Researcher: The target is a helix-turn-helix protein from Sphingobacteriaceae: MIIKQRLNRISIVLDEFNFSQKDLAIFLQVSNNTVSRWCRNINQPDLVKVYEIARFFRIDMIRLIEPTSWENEKGSPAYKLYLEEKIRMMQAQKKSVKKVNKLVLD

The starting design is a 68-residue minibinder: SEEEIKEYLKLIEEIVEKMKALPEASESIYFVAETALRRGRNAKTLEEIKQLYSVYLKVYKMYLKAAQ

Structure prediction before any mutation:
């Protein structure tokens, strides 16, 4: 087996809802081979297909995509933005607490 | 036969009504139900409409179980 990075979680969602690849192929009007290749992550569905699959199962599209965790790694641009926003929220909370304490003492 | 196709279309129509009658039916359920109607009405062979019925019956049962 050639090791491929999993990008879509279609096979996992199919198993969760006890649906076959054939059932999905009929629903989406694509070949069984197309679905098989998606489930093996040899090919990827386009975003429109991901949306259609998500609507079919009534789940968020994000459940059909393999999550990454890079945003939470130190040094990432997103992590820096998170820290800056957290500091601003803590500063706003600290200012709000001082305002409430002043009103109570008055 | 054309008569058999019409019988399966009525079965699909029944599934569609049941889907729309589910408590908490939403736009996604209405979209799936309307798609089933459109495909059933456009089906040209008995084999095609039988496959549609089978899949959409399974879909309805999945939605029904979730609505318990």
């Amino acid at each position: 087996m050639i090791i491929k990075q999993r990008l879509n979680r279609i096979s996992i969602v199919l198993d969760e809802f006890n649906f076959s690849q054939k059932d999905l192929a009929i629903f989406l009007q694509v070949s069984n081979n197309t679905v098989s290749r998606w489930c093996r992550n040899i090919n990827q569905p386009d975003l429109v297909k991901v949306y259609e699959i998500a609507r079919f199962f009534r789940i968020d599209m994000i459940r059909l995509i393999e999550p990454t965790s890079w945003e939470n790694e130190k040094g990432s641009p997103a992590y820096k933005l998170y820290l800056e926003e957290k500091i601003r929220m803590m500063q706003a909370q600290k200012k709000s607490v001082k305002k409430v304490n002043k009103l109570v003492l008055d | 036969s054309e008569e058999e196709i019409k019988e399966y279309l009525k079965l699909i129509e029944e599934i569609v009504e049941k889907m729309k009658a589910l408590p908490e039916a939403s736009e996604s359920i209405y979209f799936v139900a309307e798609t089933a109607l459109r495909r059933g009405r456009n089906a040209k062979t008995l084999e095609e409409i039988k496959q549609l019925y089978s899949v959409y019956l399974k879909v309805y049962k999945m939605y029904l179980k979730a609505a318990q």

Where do they meet?

Modeller: The binder's second and third helices cover target Phe17, Phe19, Ile26, Phe27, Phe56 and Phe57, along with the charged Asp23, Arg55 and Arg58. All structures and binding effects here are computed, with no measurements behind them.

Researcher: Call the best design so far the template. Does the E24H variant hold the target more tightly than the start?

Modeller: Seemingly not; its predicted grip stays similar. Binder loop residue Glu24 only grazes target Arg58. Histidine forms a hydrogen bond there without evident benefit, so Glu24 stays.

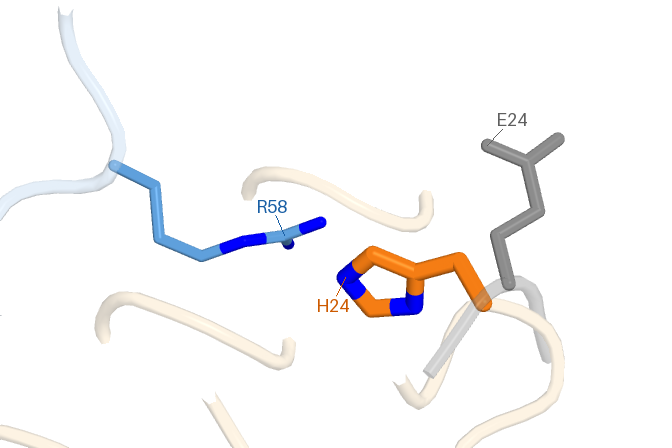
E24H beside target Arg58, with the old side chain gray, the new one orange and target residues blue. Dashes in these pictures mark polar contacts in a single prediction; a bond that most other predictions lack is treated as absent in the text.

Researcher: Should S28A be considered a gain-of-binding variant?

Modeller: No, it is predicted to lose binding. Ser28, in the binder's second helix, hydrogen-bonds to target Arg58. Alanine lacks the necessary hydroxyl, which may explain the loss, though the variant cannot be placed reliably.

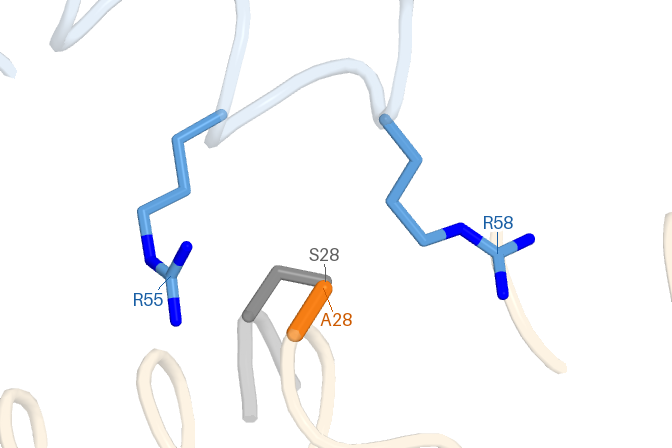
S28A with target Arg55 and Arg58.

Researcher: Is the S26D variant the better binder here?

Modeller: Yes, predicted better. In the binder's loop, Ser26's hydrogen bond to target Arg58 becomes a salt bridge. A negative charge probably suits that arginine better than a neutral hydroxyl. Asp26 joins the template.

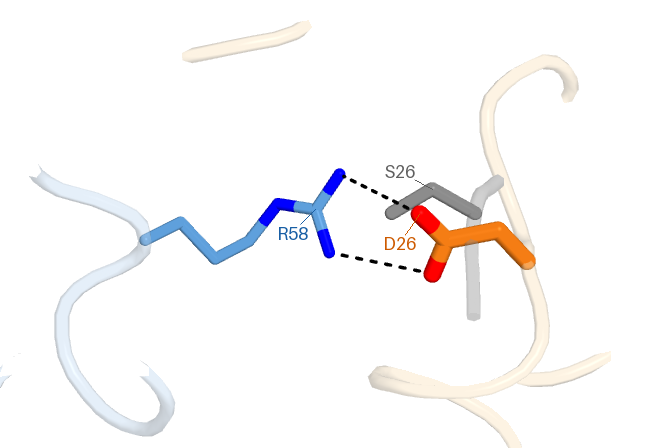
S26D with target Arg58.

Researcher: How do V55N and Y56F together change affinity?

Modeller: They are predicted to lower it sharply. In the binder's third helix, Val55 rests against target Asp23 and Ile26, and Tyr56 against target Phe27. The variant has no dependable pose. Polar asparagine may suit that greasy surface poorly, but this trial cannot separate the replacements.

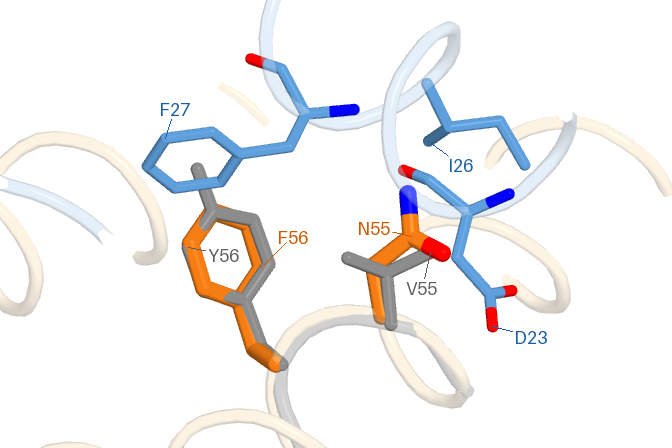
V55N and Y56F with target Asp23, Ile26 and Phe27, the variant laid onto the earlier design's pose.

Researcher: How would Y63V change the interaction?

Modeller: It would weaken it greatly, by prediction. Tyr63, in the binder's third helix, hydrogen-bonds to the backbone of target Phe56 and lies against Arg58. Valine is short and has no hydroxyl, so it probably does neither job, although its placement is uncertain.

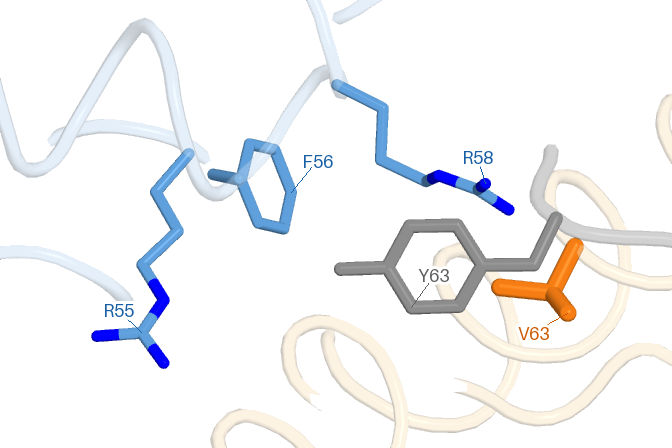
Y63V with target Arg55, Phe56 and Arg58.

Researcher: Does M62W give better affinity than the template has?

Modeller: No, poorer predicted affinity. Met62, on the same binder helix, nestles among target Phe17, Phe19 and Phe57, while tryptophan touches only Phe17. A flexible chain seems to fit this aromatic cluster better than a broad, rigid ring.

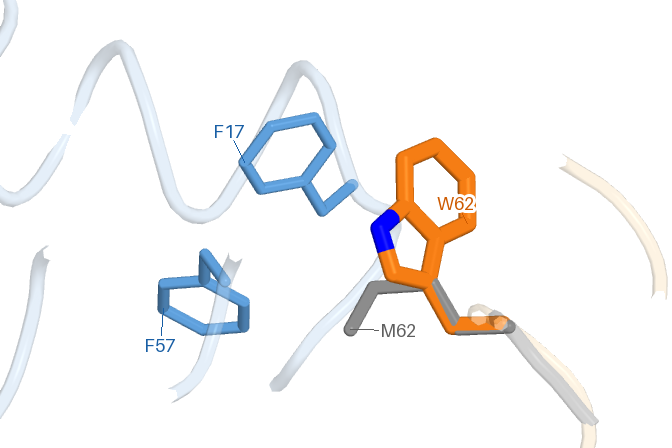
M62W with target Phe17 and Phe57, the old binder laid onto the new pose.

Researcher: Does the A66Q variant hold on more tightly?

Modeller: Seemingly not; its modelled grip is similar. Ala66, near the binder's end, has no steady target contact. Glutamine hydrogen-bonds to the backbone of target Phe57 and touches Arg58, but these additions bring no clear gain. The template stands.

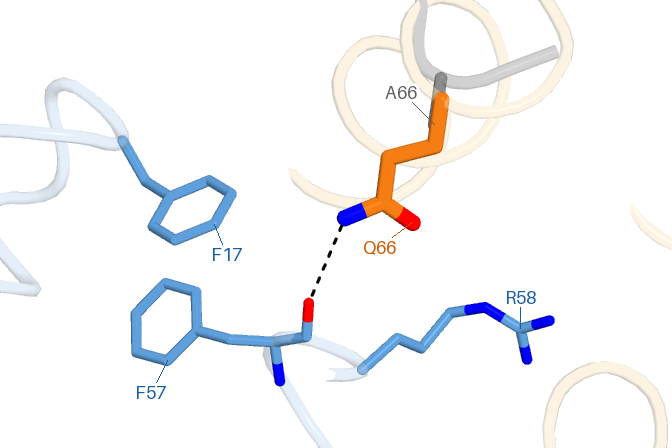
A66Q with target Phe17, Phe57 and Arg58, the old binder laid onto the new pose.

Researcher: Does S28N count as a gain of binding?

Modeller: No, the computed effect is neutral. In this template, binder Ser28 leans on target Arg55. Asparagine keeps that contact and adds hydrogen bonds to the arginine's backbone and side chain, perhaps only repaying the cost of shedding water. Ser28 stays.

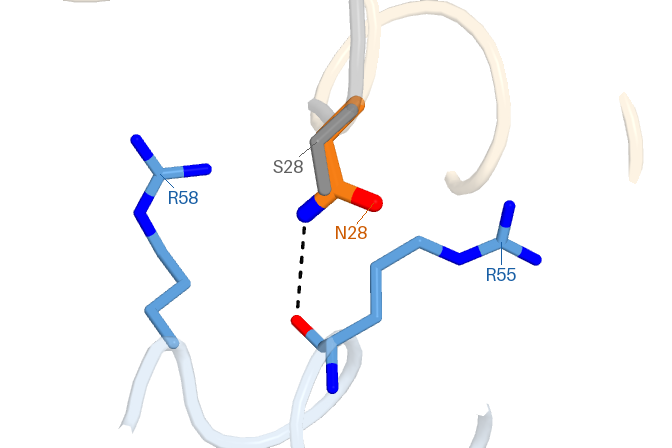
S28N with target Arg55 and Arg58.

Researcher: Is the variant with D26G and K58R the better binder?

Modeller: No, predicted far worse. Binder Asp26 forms a salt bridge with target Arg58, while binder Lys58, in the third helix, forms one with target Asp23 and touches Phe19. Glycine removes a charge and may loosen the loop; arginine keeps its charge but changes shape. With no trustworthy pose and two replacements, neither can be singled out.

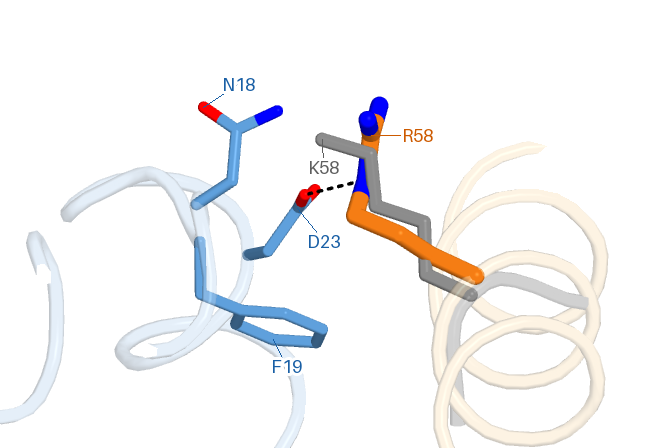
K58R with target Asn18, Phe19 and Asp23.

Researcher: How does pairing R39N with A66Q change affinity?

Modeller: It raises predicted affinity greatly, and both enter the template. Arg39, in the binder's second helix, hydrogen-bonds to the backbones of target Ile26 and Phe27 and touches Gln29; asparagine keeps only the Gln29 contact. Binder Gln66 hydrogen-bonds to target Arg58. Elsewhere, binder Glu27 gains a salt bridge with target Arg55, and binder Phe31 reaches target Glu52.

Since A66Q alone is neutral, R39N appears to matter, by itself or in combination. The shorter side chain may let the helix settle differently.

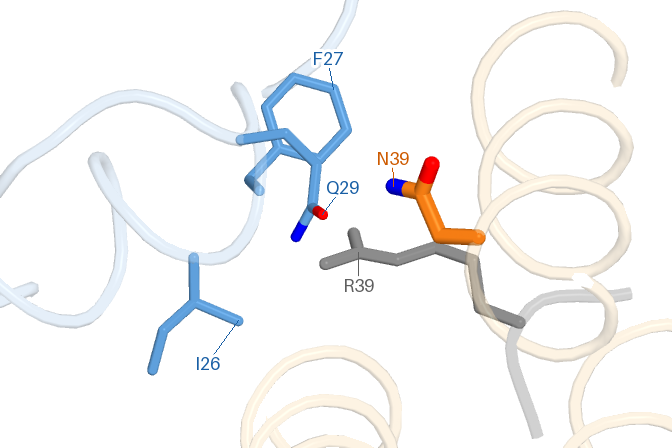
R39N with target Ile26, Phe27 and Gln29.

Researcher: How would E24I with E27T change the interaction?

Modeller: It would be expected to weaken it severely. Binder position 24 only brushes target Arg58 with either side chain. Glu27, in the binder's second helix, loses its packing and salt bridge with target Arg55, as threonine offers just a backbone hydrogen bond. Removing two negative charges near these arginines may be the cost.

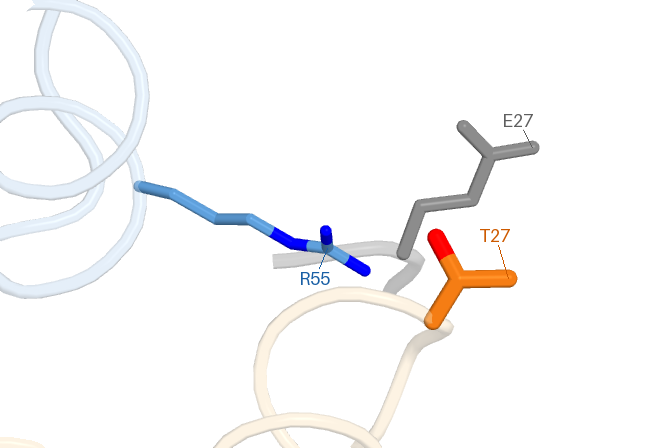
E27T with target Arg55.

Researcher: Does F31Y give better affinity than the template has?

Modeller: No, far poorer predicted affinity. Phe31, in the binder's second helix, lies against target Tyr51, Glu52 and Arg55. Tyrosine gains a hydrogen bond to Glu52 but leaves Tyr51, and binder Ser28 loses a hydrogen bond to Arg55. Accommodating the hydroxyl may displace the ring.

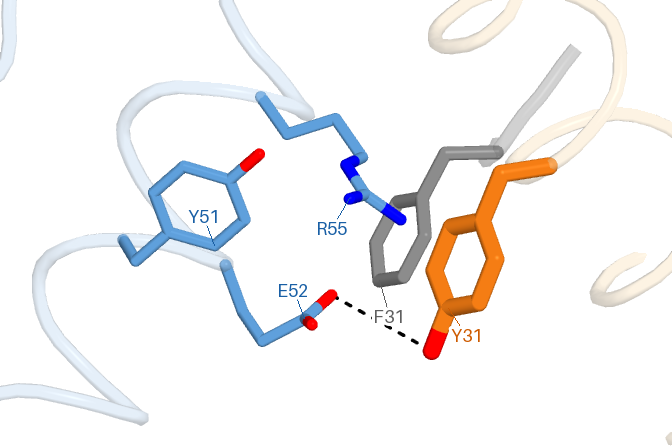
F31Y with target Tyr51, Glu52 and Arg55.

Researcher: Does the variant with Y56F alone hold on more tightly?

Modeller: Seemingly yes, by prediction, and it becomes the template. Either ring contacts target Phe27, and binder Glu27 loses its salt bridge with target Arg55, so the contacts don't explain the gain. The result casts suspicion on V55N in the earlier pair, though the template has since changed.

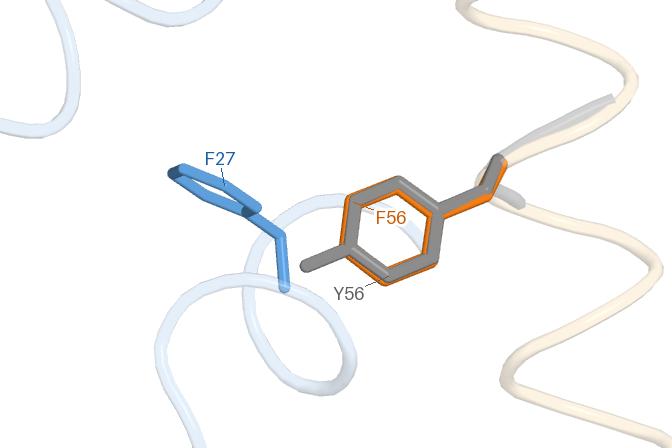
Y56F with target Phe27.

Researcher: Should L52W be considered a gain-of-binding variant?

Modeller: No, it suffers a large predicted loss. Leu52, in the binder's third helix, sits against target Ile26. Tryptophan may be too bulky there, but no reliable pose is available to confirm that.

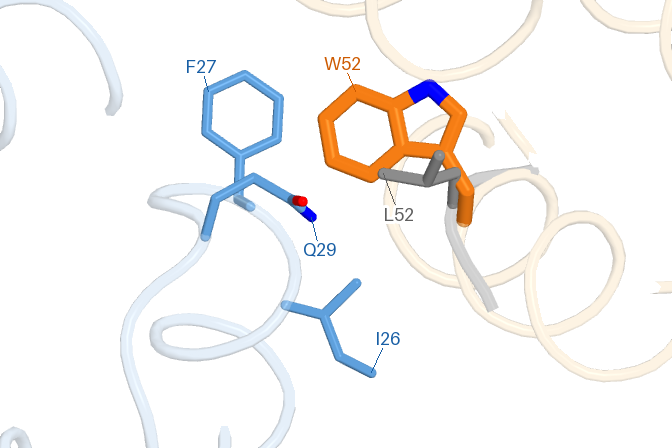
L52W with target Ile26, Phe27 and Gln29.

Researcher: Is the variant with F31E and V59M the better binder?

Modeller: No, predicted worse. Binder Glu31 keeps target Arg55 but gives up Tyr51 and Glu52. In the binder's third helix, Val59 touches target Phe19 and Phe56, and methionine adds Phe27. Binder Ser28 switches its hydrogen bond from target Arg55 to Arg58 but stops packing there, and binder Glu24 loses its backbone bond to Arg58. Losing the ring is a plausible cause, but methionine could contribute.

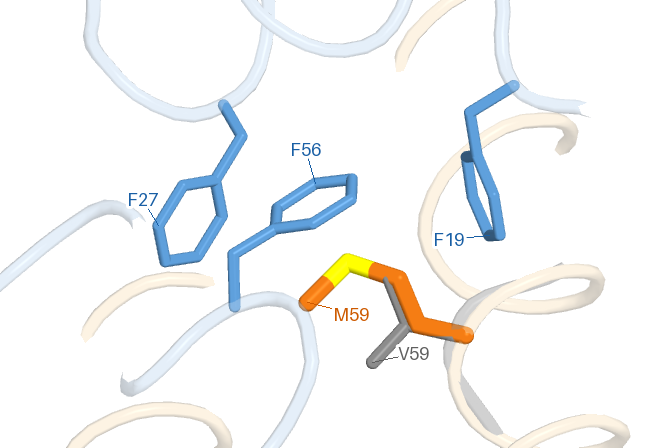
V59M with target Phe19, Phe27 and Phe56, the old binder laid onto the new pose.

Researcher: How does V59A change affinity?

Modeller: It probably raises it, the prediction says, so Ala59 joins the template. Alanine keeps valine's contact with target Phe56 and gives up Phe19, while binder Val32 shifts from target Phe27 to Phe56. A smaller side chain may let the helices seat better around that ring.

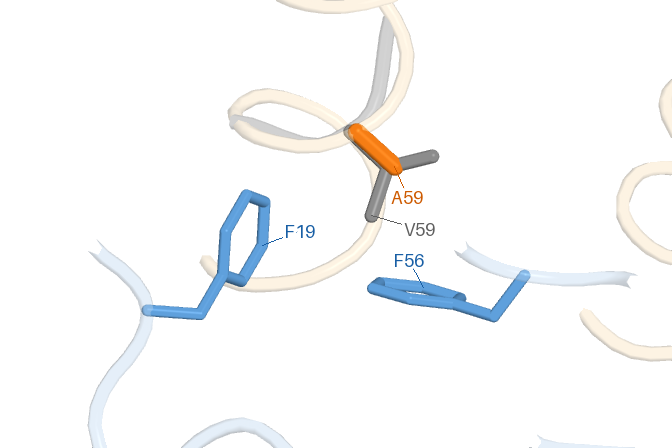
V59A with target Phe19 and Phe56.

Researcher: How would Q51E change the interaction?

Modeller: As modelled, it likely wouldn't change it. Gln51, in the binder's third helix, touches target Ile26. Glutamate keeps that contact and adds a salt bridge with target Lys22, possibly too exposed to water to help. Gln51 stays.

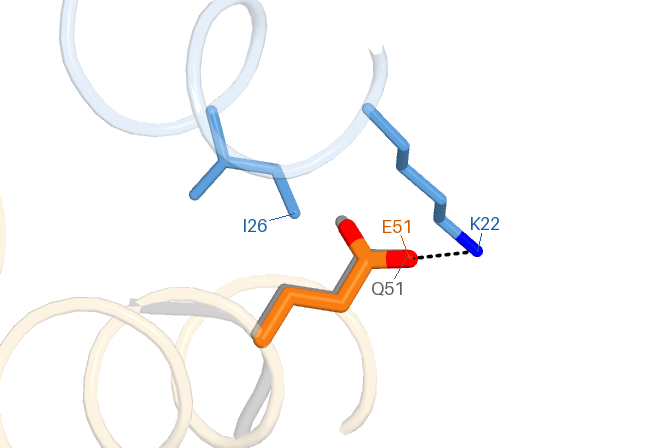
Q51E with target Lys22 and Ile26.

Researcher: Which design ranks best overall?

Modeller: The one carrying S26D, R39N, Y56F, V59A and A66Q, predicted to bind far better than the start, with a confidently modelled interface: SEEEIKEYLKLIEEIVEKMKALPEADESIYFVAETALRNGRNAKTLEEIKQLYSVFLKAYKMYLKQAQ

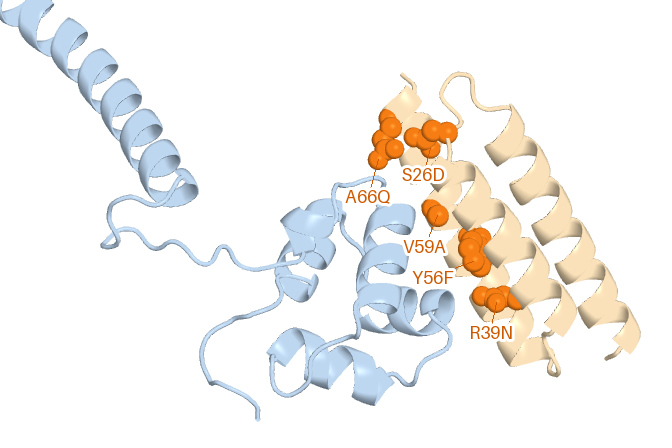
The final complex, with the target pale blue, the binder pale orange and side chains that differ from the start as orange spheres.

Researcher: What does this target want from a binder?

Modeller: The predictions favor well-sized nonpolar side chains on its hydrophobic face: binder Leu52 and Val55 against target Ile26, binder Phe56 against target Phe27, a small Ala59 against target Phe56, and flexible Met62 among target Phe17, Phe19 and Phe57.

Around that face, they favor an acidic binder Asp26 and aromatic Tyr63 at target Arg58, an unsubstituted Phe31 ring beside target Tyr51, and binder Asn39 together with Gln66. Binder position 28 prefers a small hydrogen-bonding side chain. Binder Glu27 and Lys58 seem worth keeping, though, as with Val55, the evidence comes from paired replacements.

They disfavor tryptophan at binder positions 52 and 62, tyrosine at 31, valine at 63 and alanine at 28. An extra hydrogen bond or salt bridge often leaves predicted binding unchanged, so it is a poor reason to disturb good packing.